Mutating a nanobody against an archaeal DsrE/DsrF-like protein

The target is a DsrE/DsrF-like family protein from Archaea.

Target sequence: MTNLLLVLSKDPYTTEIPNLVLDIGLNARTKKGSGVSLYLVEDGVTAARKSEFGNKLLDAKKKGIRILADDKAVQSRGLDGNLIPGVEIKEISALLDHIVEDNTKVAWF

Starting nanobody, numbered sequentially along its chain: QVQLVETGGGLVQPGGSLRLSCTASGFTFSSYSMHWVRQAPGKGLEWLSSISSSGGYTSYADSVKGRFTISRDNAKNTLYLQMNSLQPDDTAVYFCARDNGFFPDPPYDYWGQGTQVTVSS

Predicted complex (target, then binder):
Amino acid sequence: MTNLLLVLSKDPYTTEIPNLVLDIGLNARTKKGSGVSLYLVEDGVTAARKSEFGNKLLDAKKKGIRILADDKAVQSRGLDGNLIPGVEIKEISALLDHIVEDNTKVAWF
Amino acid sequence: QVQLVETGGGLVQPGGSLRLSCTASGFTFSSYSMHWVRQAPGKGLEWLSSISSSGGYTSYADSVKGRFTISRDNAKNTLYLQMNSLQPDDTAVYFCARDNGFFPDPPYDYWGQGTQVTVSS
């Protein structure tokens, strides 16, 4: 079983890319049994606000997708305290250490 | 090899305080989020608190909010849990656990052996 890390940098309210990325993650999780994490960076952190799209992320989390967000992106957009529940904050500086040490496929959108 | 060693447990009276430590070796401690988890006698595991790799973000279970404080010192490779206002139902074995980085399964990939905390009069 391959772990899949989907990195999302795009805001869901101006482009359809976040919907496509979420579909990729859900299909990998439900049809392939892959471990899936969605890591929100840059404008992608707005996807995790309490909103209609945020509800899609809550549903994905119930299906076993891990939802992560970059600390600096959240802070710089004033989103502390305004995210859906269960979003974990991770620093992007740690990402390279984890990629090198683990067998994970990473896709950046 | 990854090692996590918890210390600081013991016997304390209700209302008392303890500070747990978890010393890490065998990995780049500053690159990992860390967690405290406990297991009371005859019960399952209960997540208590998490801290980001830099220490800038923390979260707590409702059962310990306001009483417990997680912290870390990356220069000393050490994770801490300050426990105040301890009650008898805080009696448990306390474990530190390393976050599985960015991956969903398992959520914690390495554990310490635990340290016993007993709260009784």
């Amino acid at each position: 079983m391959t772990n899949l890390l989907l990195v999302l940098s795009k805001d869901p309210y101006t482009t359809e890319i976040p919907n496509l990325v979420l579909d990729i993650g859900l299909n990998a999780r439900t049809k392939k049994g892959s471990g899936v994490s969605l890591y929100l960076v840059e404008d992608g952190v707005t996807a995790a606000r309490k909103s209609e799209f945020g509800n899609k992320l809550l549903d994905a989390k119930k299906k076993g997708i891990r939802i992560l967000a970059d600390d600096k992106a959240v802070q710089s957009r004033g989103l502390d305290g305004n995210l859906i529940p269960g979003v974990e904050i991770k620093e992007i500086s740690a990402l390279l250490d984890h990629i090198v040490e683990d067998n994970t496929k990473v896709a950046w959108f | 090899q990854v090692q996590l060693v918890e210390t600081g447990g013991g016997l304390v009276q209700p209302g008392g305080s303890l500070r747990l430590s978890c010393t890490a070796s065998g990995f780049t401690f500053s690159s990992y989020s860390m967690h405290w988890v406990r297991q009371a006698p005859g019960k399952g595991l209960e997540w208590l608190s998490s801290i980001s790799s830099s220490g800038g973000y923390t979260s707590y279970a409702d059962s310990v909010k306001g009483r417990f404080t997680i912290s870390r010192d990356n220069a000393k490779n050490t994770l801490y849990l300050q426990m105040n206002s301890l009650q008898p139902d805080d009696t448990a074995v306390y474990f530190c656990a390393r976050d599985n980085g960015f991956f969903p399964d398992p959520p914690y990939d390495y554990w310490g052996q635990g340290t016993q905390v007993t709260v009784s009069s």

None of these binders has been made or tested, and all structures and binding effects are computed predictions.

(1) The first mutant, G to R at position 55 in the binder's CDR2, is predicted to reduce affinity. The glycine has no lasting contact with the target, and the arginine mutant cannot be placed reliably, so contacts do not explain the loss. The starting design remains the running best.

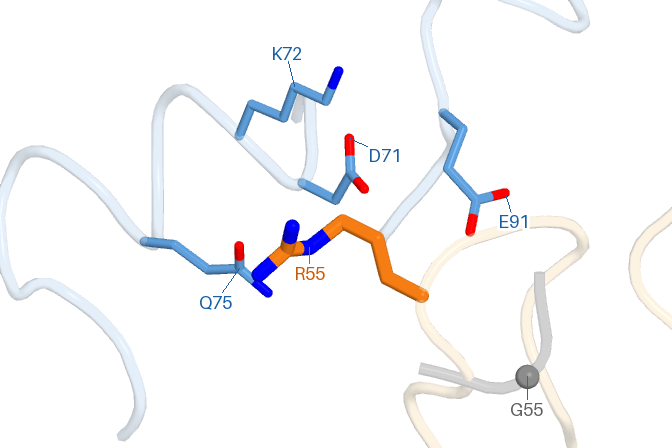
G to R at position 55, with the mutant laid onto the earlier pose, showing the old residue in gray, the new in orange and target D71, K72, Q75 and E91 in blue. Each close-up shows one of several predicted models, with close polar atoms joined by dashes; the description keeps to bonds found in a majority of the models.

(2) After P to S at position 104 in CDR3, the binder is predicted to hold the target far more loosely than the running best does. Proline rests against target G35 and V36, whereas serine yields no dependable model of the complex. The ring probably supplies both a packing surface and a restraint on the loop.

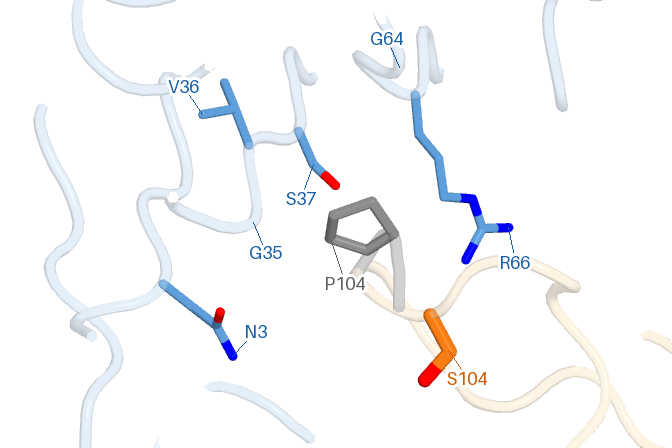
P to S at position 104, near target N3, G35, V36 and S37.

(3) For D to Y at position 105 in CDR3, the computed result is a large gain in binding. Aspartate only grazes target R29, while tyrosine lies against target G64 and R66. An aromatic ring can cover exposed backbone and the flank of an arginine, which may explain the gain. Nearby, binder F103 shifts from target N3 to H98, and binder P104 picks up the N3 contact. Y105 is carried forward.

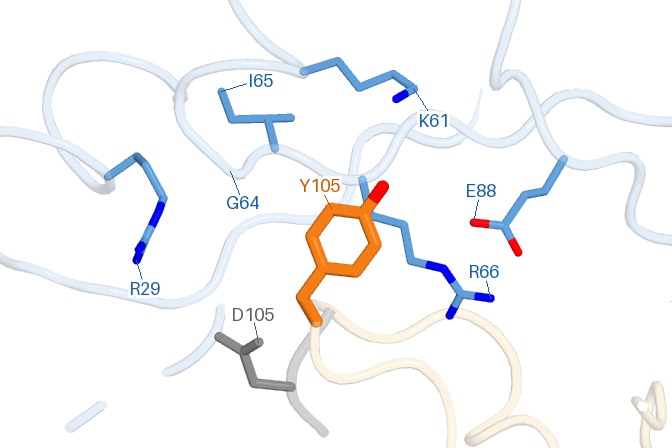
D to Y at position 105, near target R29, G64, I65 and R66.

(4) Changing P to G at position 104 is predicted to reduce affinity sharply. Glycine makes a backbone hydrogen bond to target S37 but gives up proline's packing against target N3, G35 and V36, and binder Y105 comes away from target R66. Lost packing and a more flexible loop appear to outweigh the new bond and the contacts gained elsewhere.

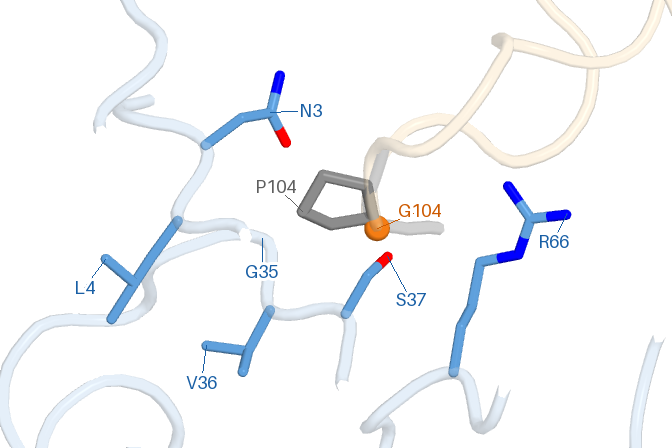
P to G at position 104, near target N3, G35, V36 and S37.

(5) With D to K at position 99 in CDR3, the expected hold on the target is much looser than that of the running best. Aspartate forms salt bridges with target R66 and K90, despite lying near the acidic E88. The lysine mutant has no reliable pose, plausibly because it brings a positive charge up to these basic residues.

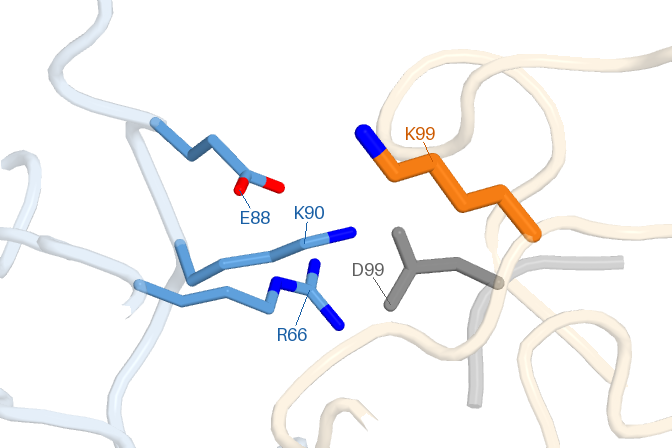
D to K at position 99, near target R66, E88 and K90.

(6) For P to T at position 104, the result is a large loss in predicted binding. Proline's fit against target N3, G35 and V36 gives way to an uncertain complex. Threonine offers more carbon surface than serine, but apparently cannot replace the ring's shape and rigidity.

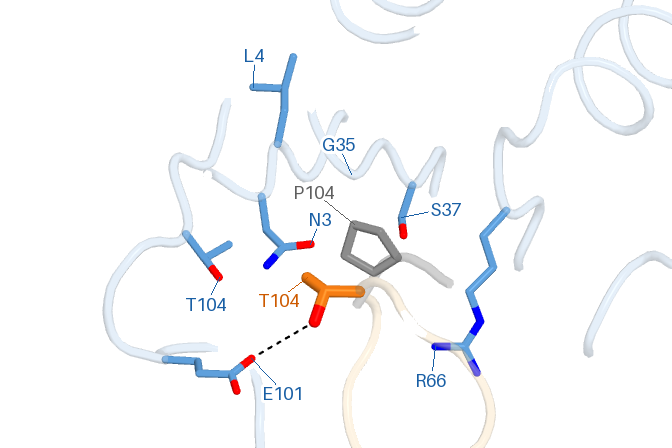
P to T at position 104, near target N3, G35, S37 and R66.

(7) The mutation S to N at position 31 in CDR1 lowers the modelled affinity. Both residues touch and hydrogen-bond to target D97, but only serine also has a backbone hydrogen bond to target H98. That loss may matter more than the bonds gained between CDR2 and target E91 and Q75.

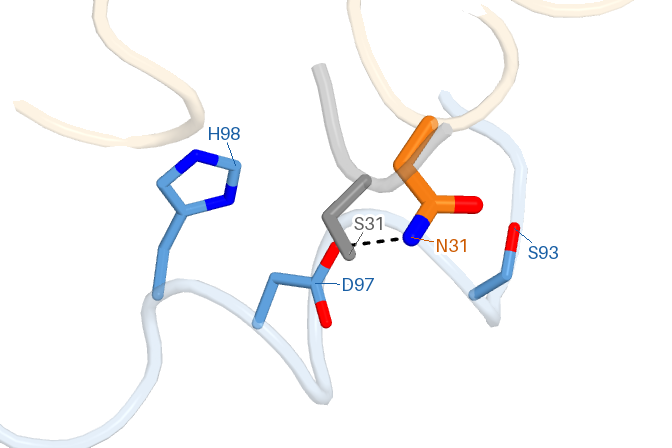
S to N at position 31, near target S93, D97 and H98.

(8) After S to F at position 33 in CDR1, the binder is expected to grip far more weakly than the running best. Serine just brushes target K90, and no trustworthy pose emerges with phenylalanine. There may be too little room here for a ring.

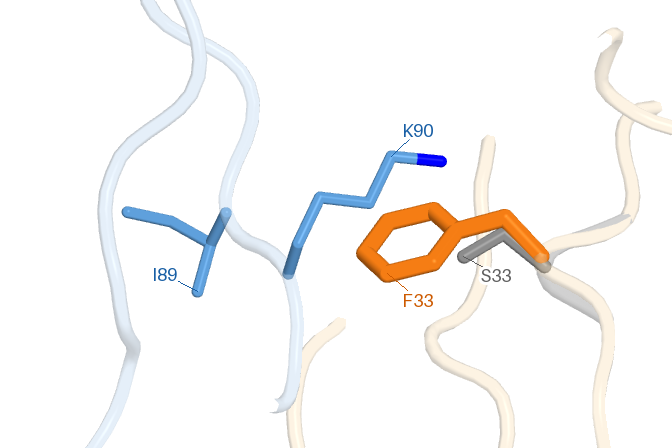
S to F at position 33, with the mutant laid onto the earlier pose, near target I89 and K90.

(9) With Y to S at position 105, computed binding falls far below the running best. Serine makes no stable contact where tyrosine covers target G64 and R66. The latter also trades a hydrogen bond with binder N100 for one with the backbone of binder G101. The result suggests that tyrosine contributes through its own packing, beyond simply removing the original aspartate.

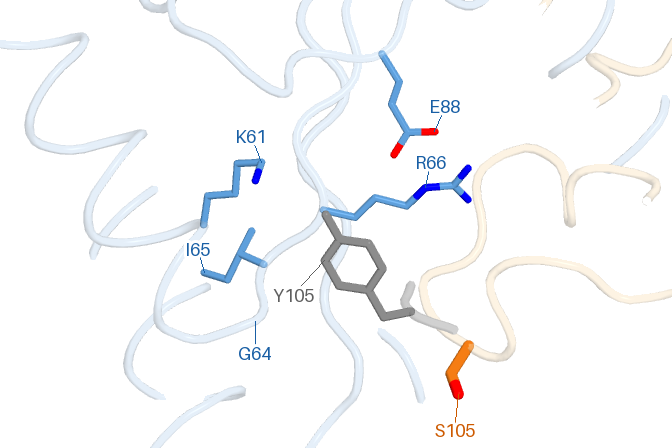
Y to S at position 105, near target G64, I65 and R66.

(10) The change of N to L at position 100 in CDR3 is predicted to be strongly affinity-reducing. Asparagine hydrogen-bonds to target R66, while the leucine mutant cannot be positioned with confidence. Leucine is similar in size but nonpolar, so the missing amide is a likely cause.

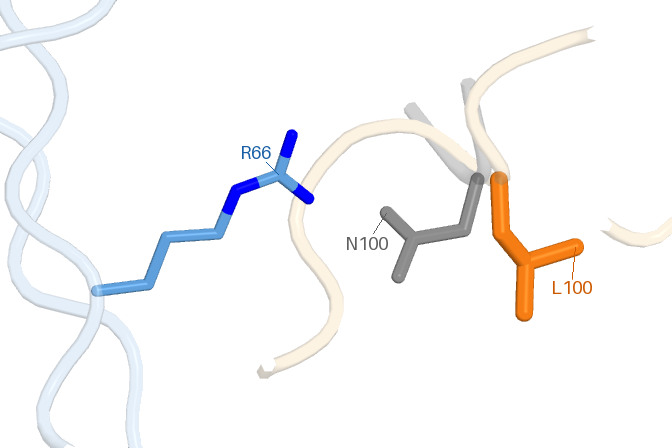
N to L at position 100, near target R66.

(11) After P to E at position 107 in CDR3, the modelled binder holds on much less tightly than the running best. Proline only skims target R66, whereas glutamate sits close to the like charge of target E88. Target R66 again exchanges its bond with binder N100 for one with G101. Repulsion and a less constrained loop could both contribute.

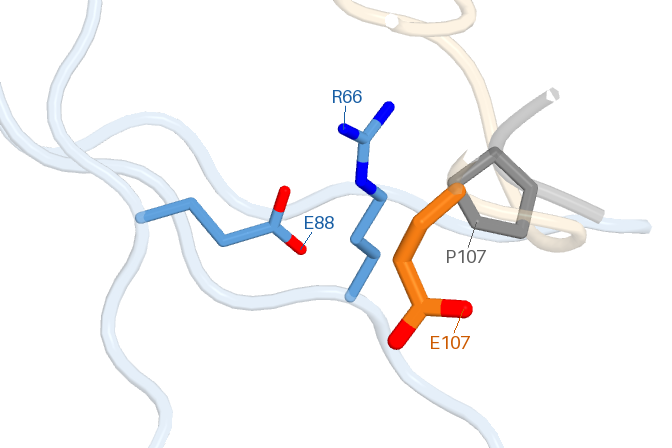
P to E at position 107, near target R66 and E88.

(12) For F to W at position 102 in CDR3, the prediction is a large loss of binding. Phenylalanine nestles among target L5, Y39, L68, K90, A94, L95 and H98. Tryptophan keeps the backbone hydrogen bond to target S37 and reaches target T104, but loses Y39, L68, K90 and A94. The larger ring seems unable to seat as well in this mostly hydrophobic pocket.

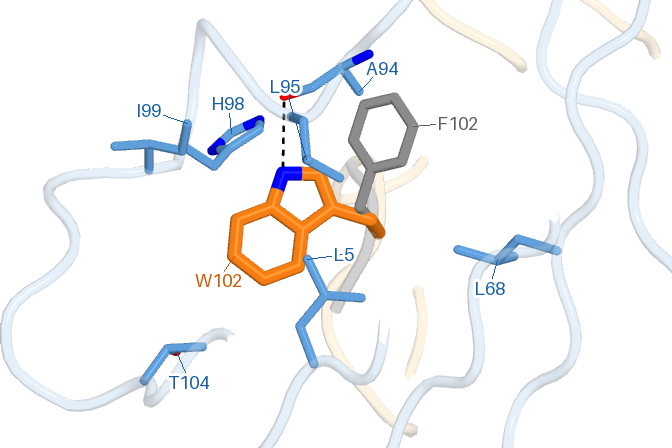
F to W at position 102, near target L5, L68, L95, H98 and T104.

(13) Mutating S to H at position 31 reduces the predicted affinity. Like asparagine, histidine keeps the contacts with target D97 but lacks the backbone bond to H98. Binder S52 also loses its hydrogen bond to target E91, although binder Y57 gains one to target Q75. Both replacements suggest that a small residue sits better here.

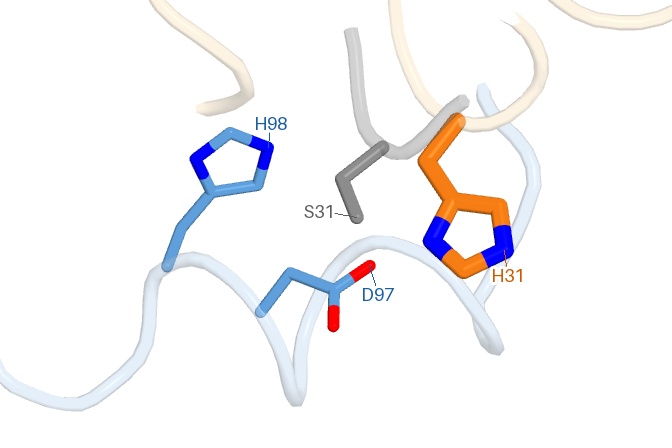
S to H at position 31, near target D97 and H98.

(14) After F to R at position 103 in CDR3, the binder is predicted to hold the target more tightly than the running best does. Arginine gives up the ring's packing against target H98 and T104, keeps the backbone hydrogen bond to target R66 and adds one to S37. Binder G101 also gains a backbone bond to R66, so the benefit may come from a better-seated main chain. R103 joins Y105 in the running best.

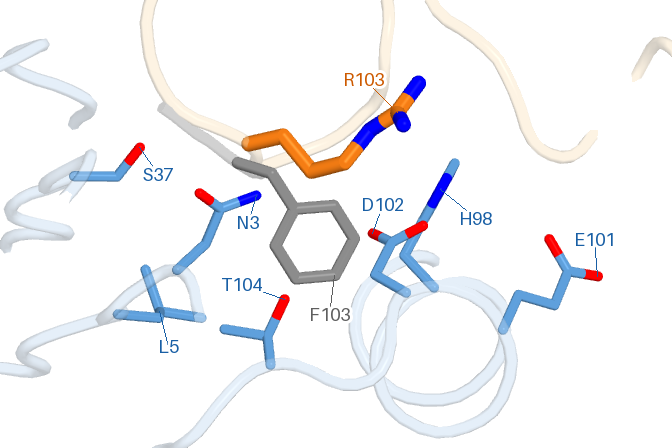
F to R at position 103, near target S37, H98, E101 and T104.

(15) For F to E at position 102, the outcome is a steep drop in computed binding. Phenylalanine fills the pocket around target L5, Y39, L68 and L95, while glutamate leaves the complex poorly defined. Burying a carboxylate among those side chains would probably be costly.

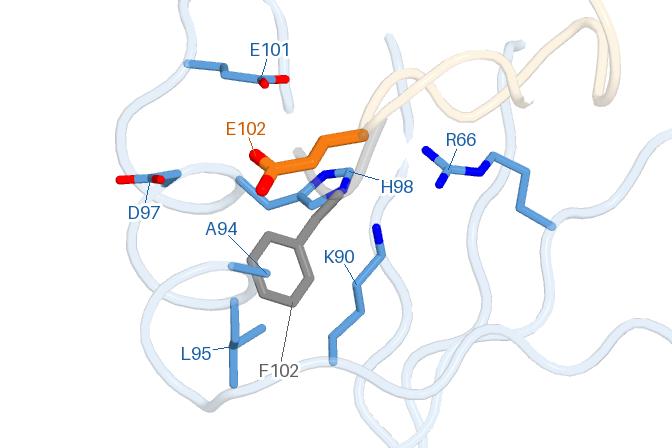
F to E at position 102, near target K90, A94, L95 and H98.

(16) The mutation G to R at position 55, now made alongside R103 and Y105, is predicted to enhance affinity. Glycine hardly meets target E91. Arginine forms a salt bridge with target D71, lies against E91 and the like-charged K72, and makes a backbone hydrogen bond to E91. Binder S53 gains a backbone bond to E91 too, and binder Y57 settles against target Q75 and D80. The same mutation loses in mutant 1, so the altered CDR3 may anchor the binder well enough for these contacts to form. R55 is carried forward.

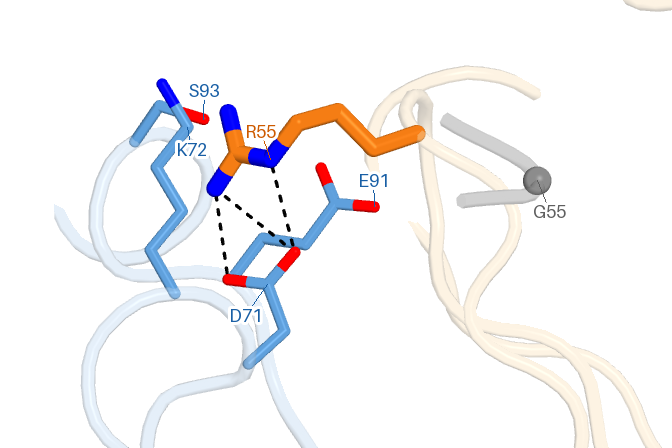
G to R at position 55, with the old binder laid onto the new pose, near target D71, K72 and E91.

(17) With S to P at position 53 in CDR2, the predicted grip is far looser than that of the running best. Serine hydrogen-bonds to target E91 through both side chain and backbone. Proline, lacking a hydroxyl and a backbone NH, merely rests against it. Binder R55 also loses its salt bridge with target D71, suggesting that the disturbance spreads along the loop.

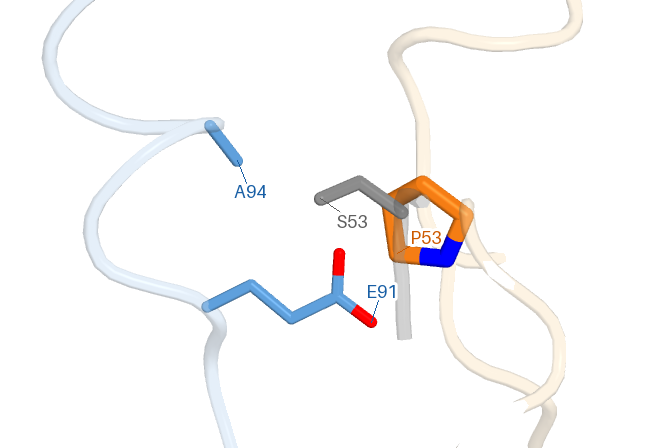
S to P at position 53, near target E91 and A94.

(18) For S to R at position 33, modelled binding shows a large loss relative to the running best. Serine lightly touches target I89 and K90, and the arginine mutant has no convincing pose. Crowding would account for both this result and the one with phenylalanine, and repulsion from K90 may add to it here.

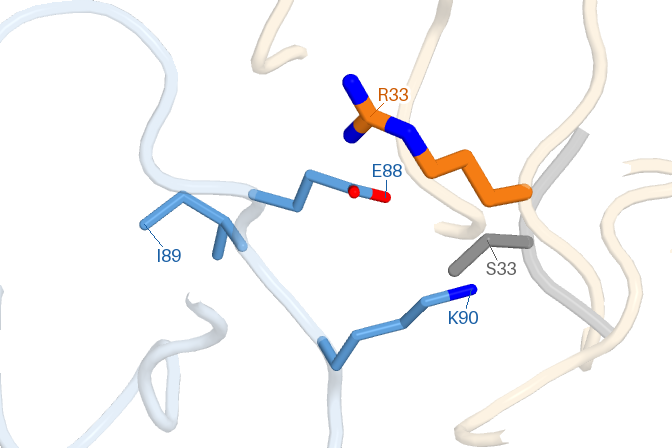
S to R at position 33, near target E88, I89 and K90.

The best design overall combines G to R at position 55, F to R at position 103 and D to Y at position 105. Its interface is modelled with confidence, and it is predicted to bind far better than the starting nanobody.

Final sequence: QVQLVETGGGLVQPGGSLRLSCTASGFTFSSYSMHWVRQAPGKGLEWLSSISSSRGYTSYADSVKGRFTISRDNAKNTLYLQMNSLQPDDTAVYFCARDNGFRPYPPYDYWGQGTQVTVSS

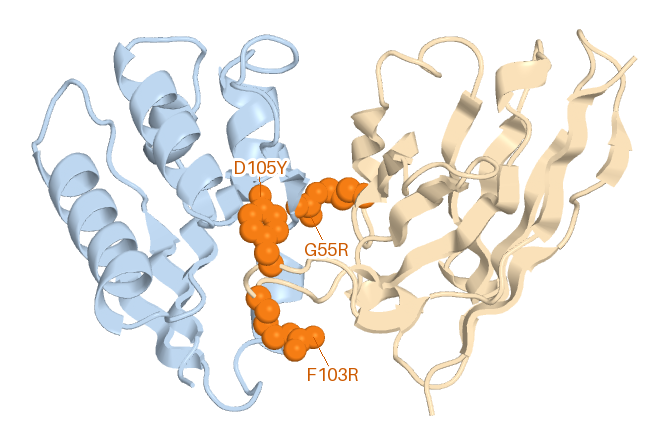
The final complex, with the target in pale blue, the binder in pale orange and the side chains that differ from the start as orange spheres.

Against this target, the predictions favor a CDR3 built around phenylalanine at binder position 102, which fits the pocket lined by target L5, Y39, L68 and L95. Around it they favor an acidic residue at 99 for target R66 and K90, a hydrogen-bonding amide at 100, proline at 104 and an aromatic ring at 105. Arginine suits position 103, where it makes backbone bonds and, in the final model, a salt bridge with target E101.

In CDR2, the favored pattern is small polar residues at 52 to 54 around target E91, with binder Y57 lying against target D71, Q75, D80 and I89. Of these positions, only 53 is probed by mutation. Arginine at 55 pairs with target D71, but its predicted benefit appears only with the altered CDR3. In CDR1, serine is preferred at 31 and 33.

The predictions argue against bulkier residues at binder positions 31 and 33, proline at 53, positive charge at 99, a nonpolar side chain at 100, a larger ring or an acid at 102, loss of the proline at 104, a small polar residue at 105 and an acid at 107.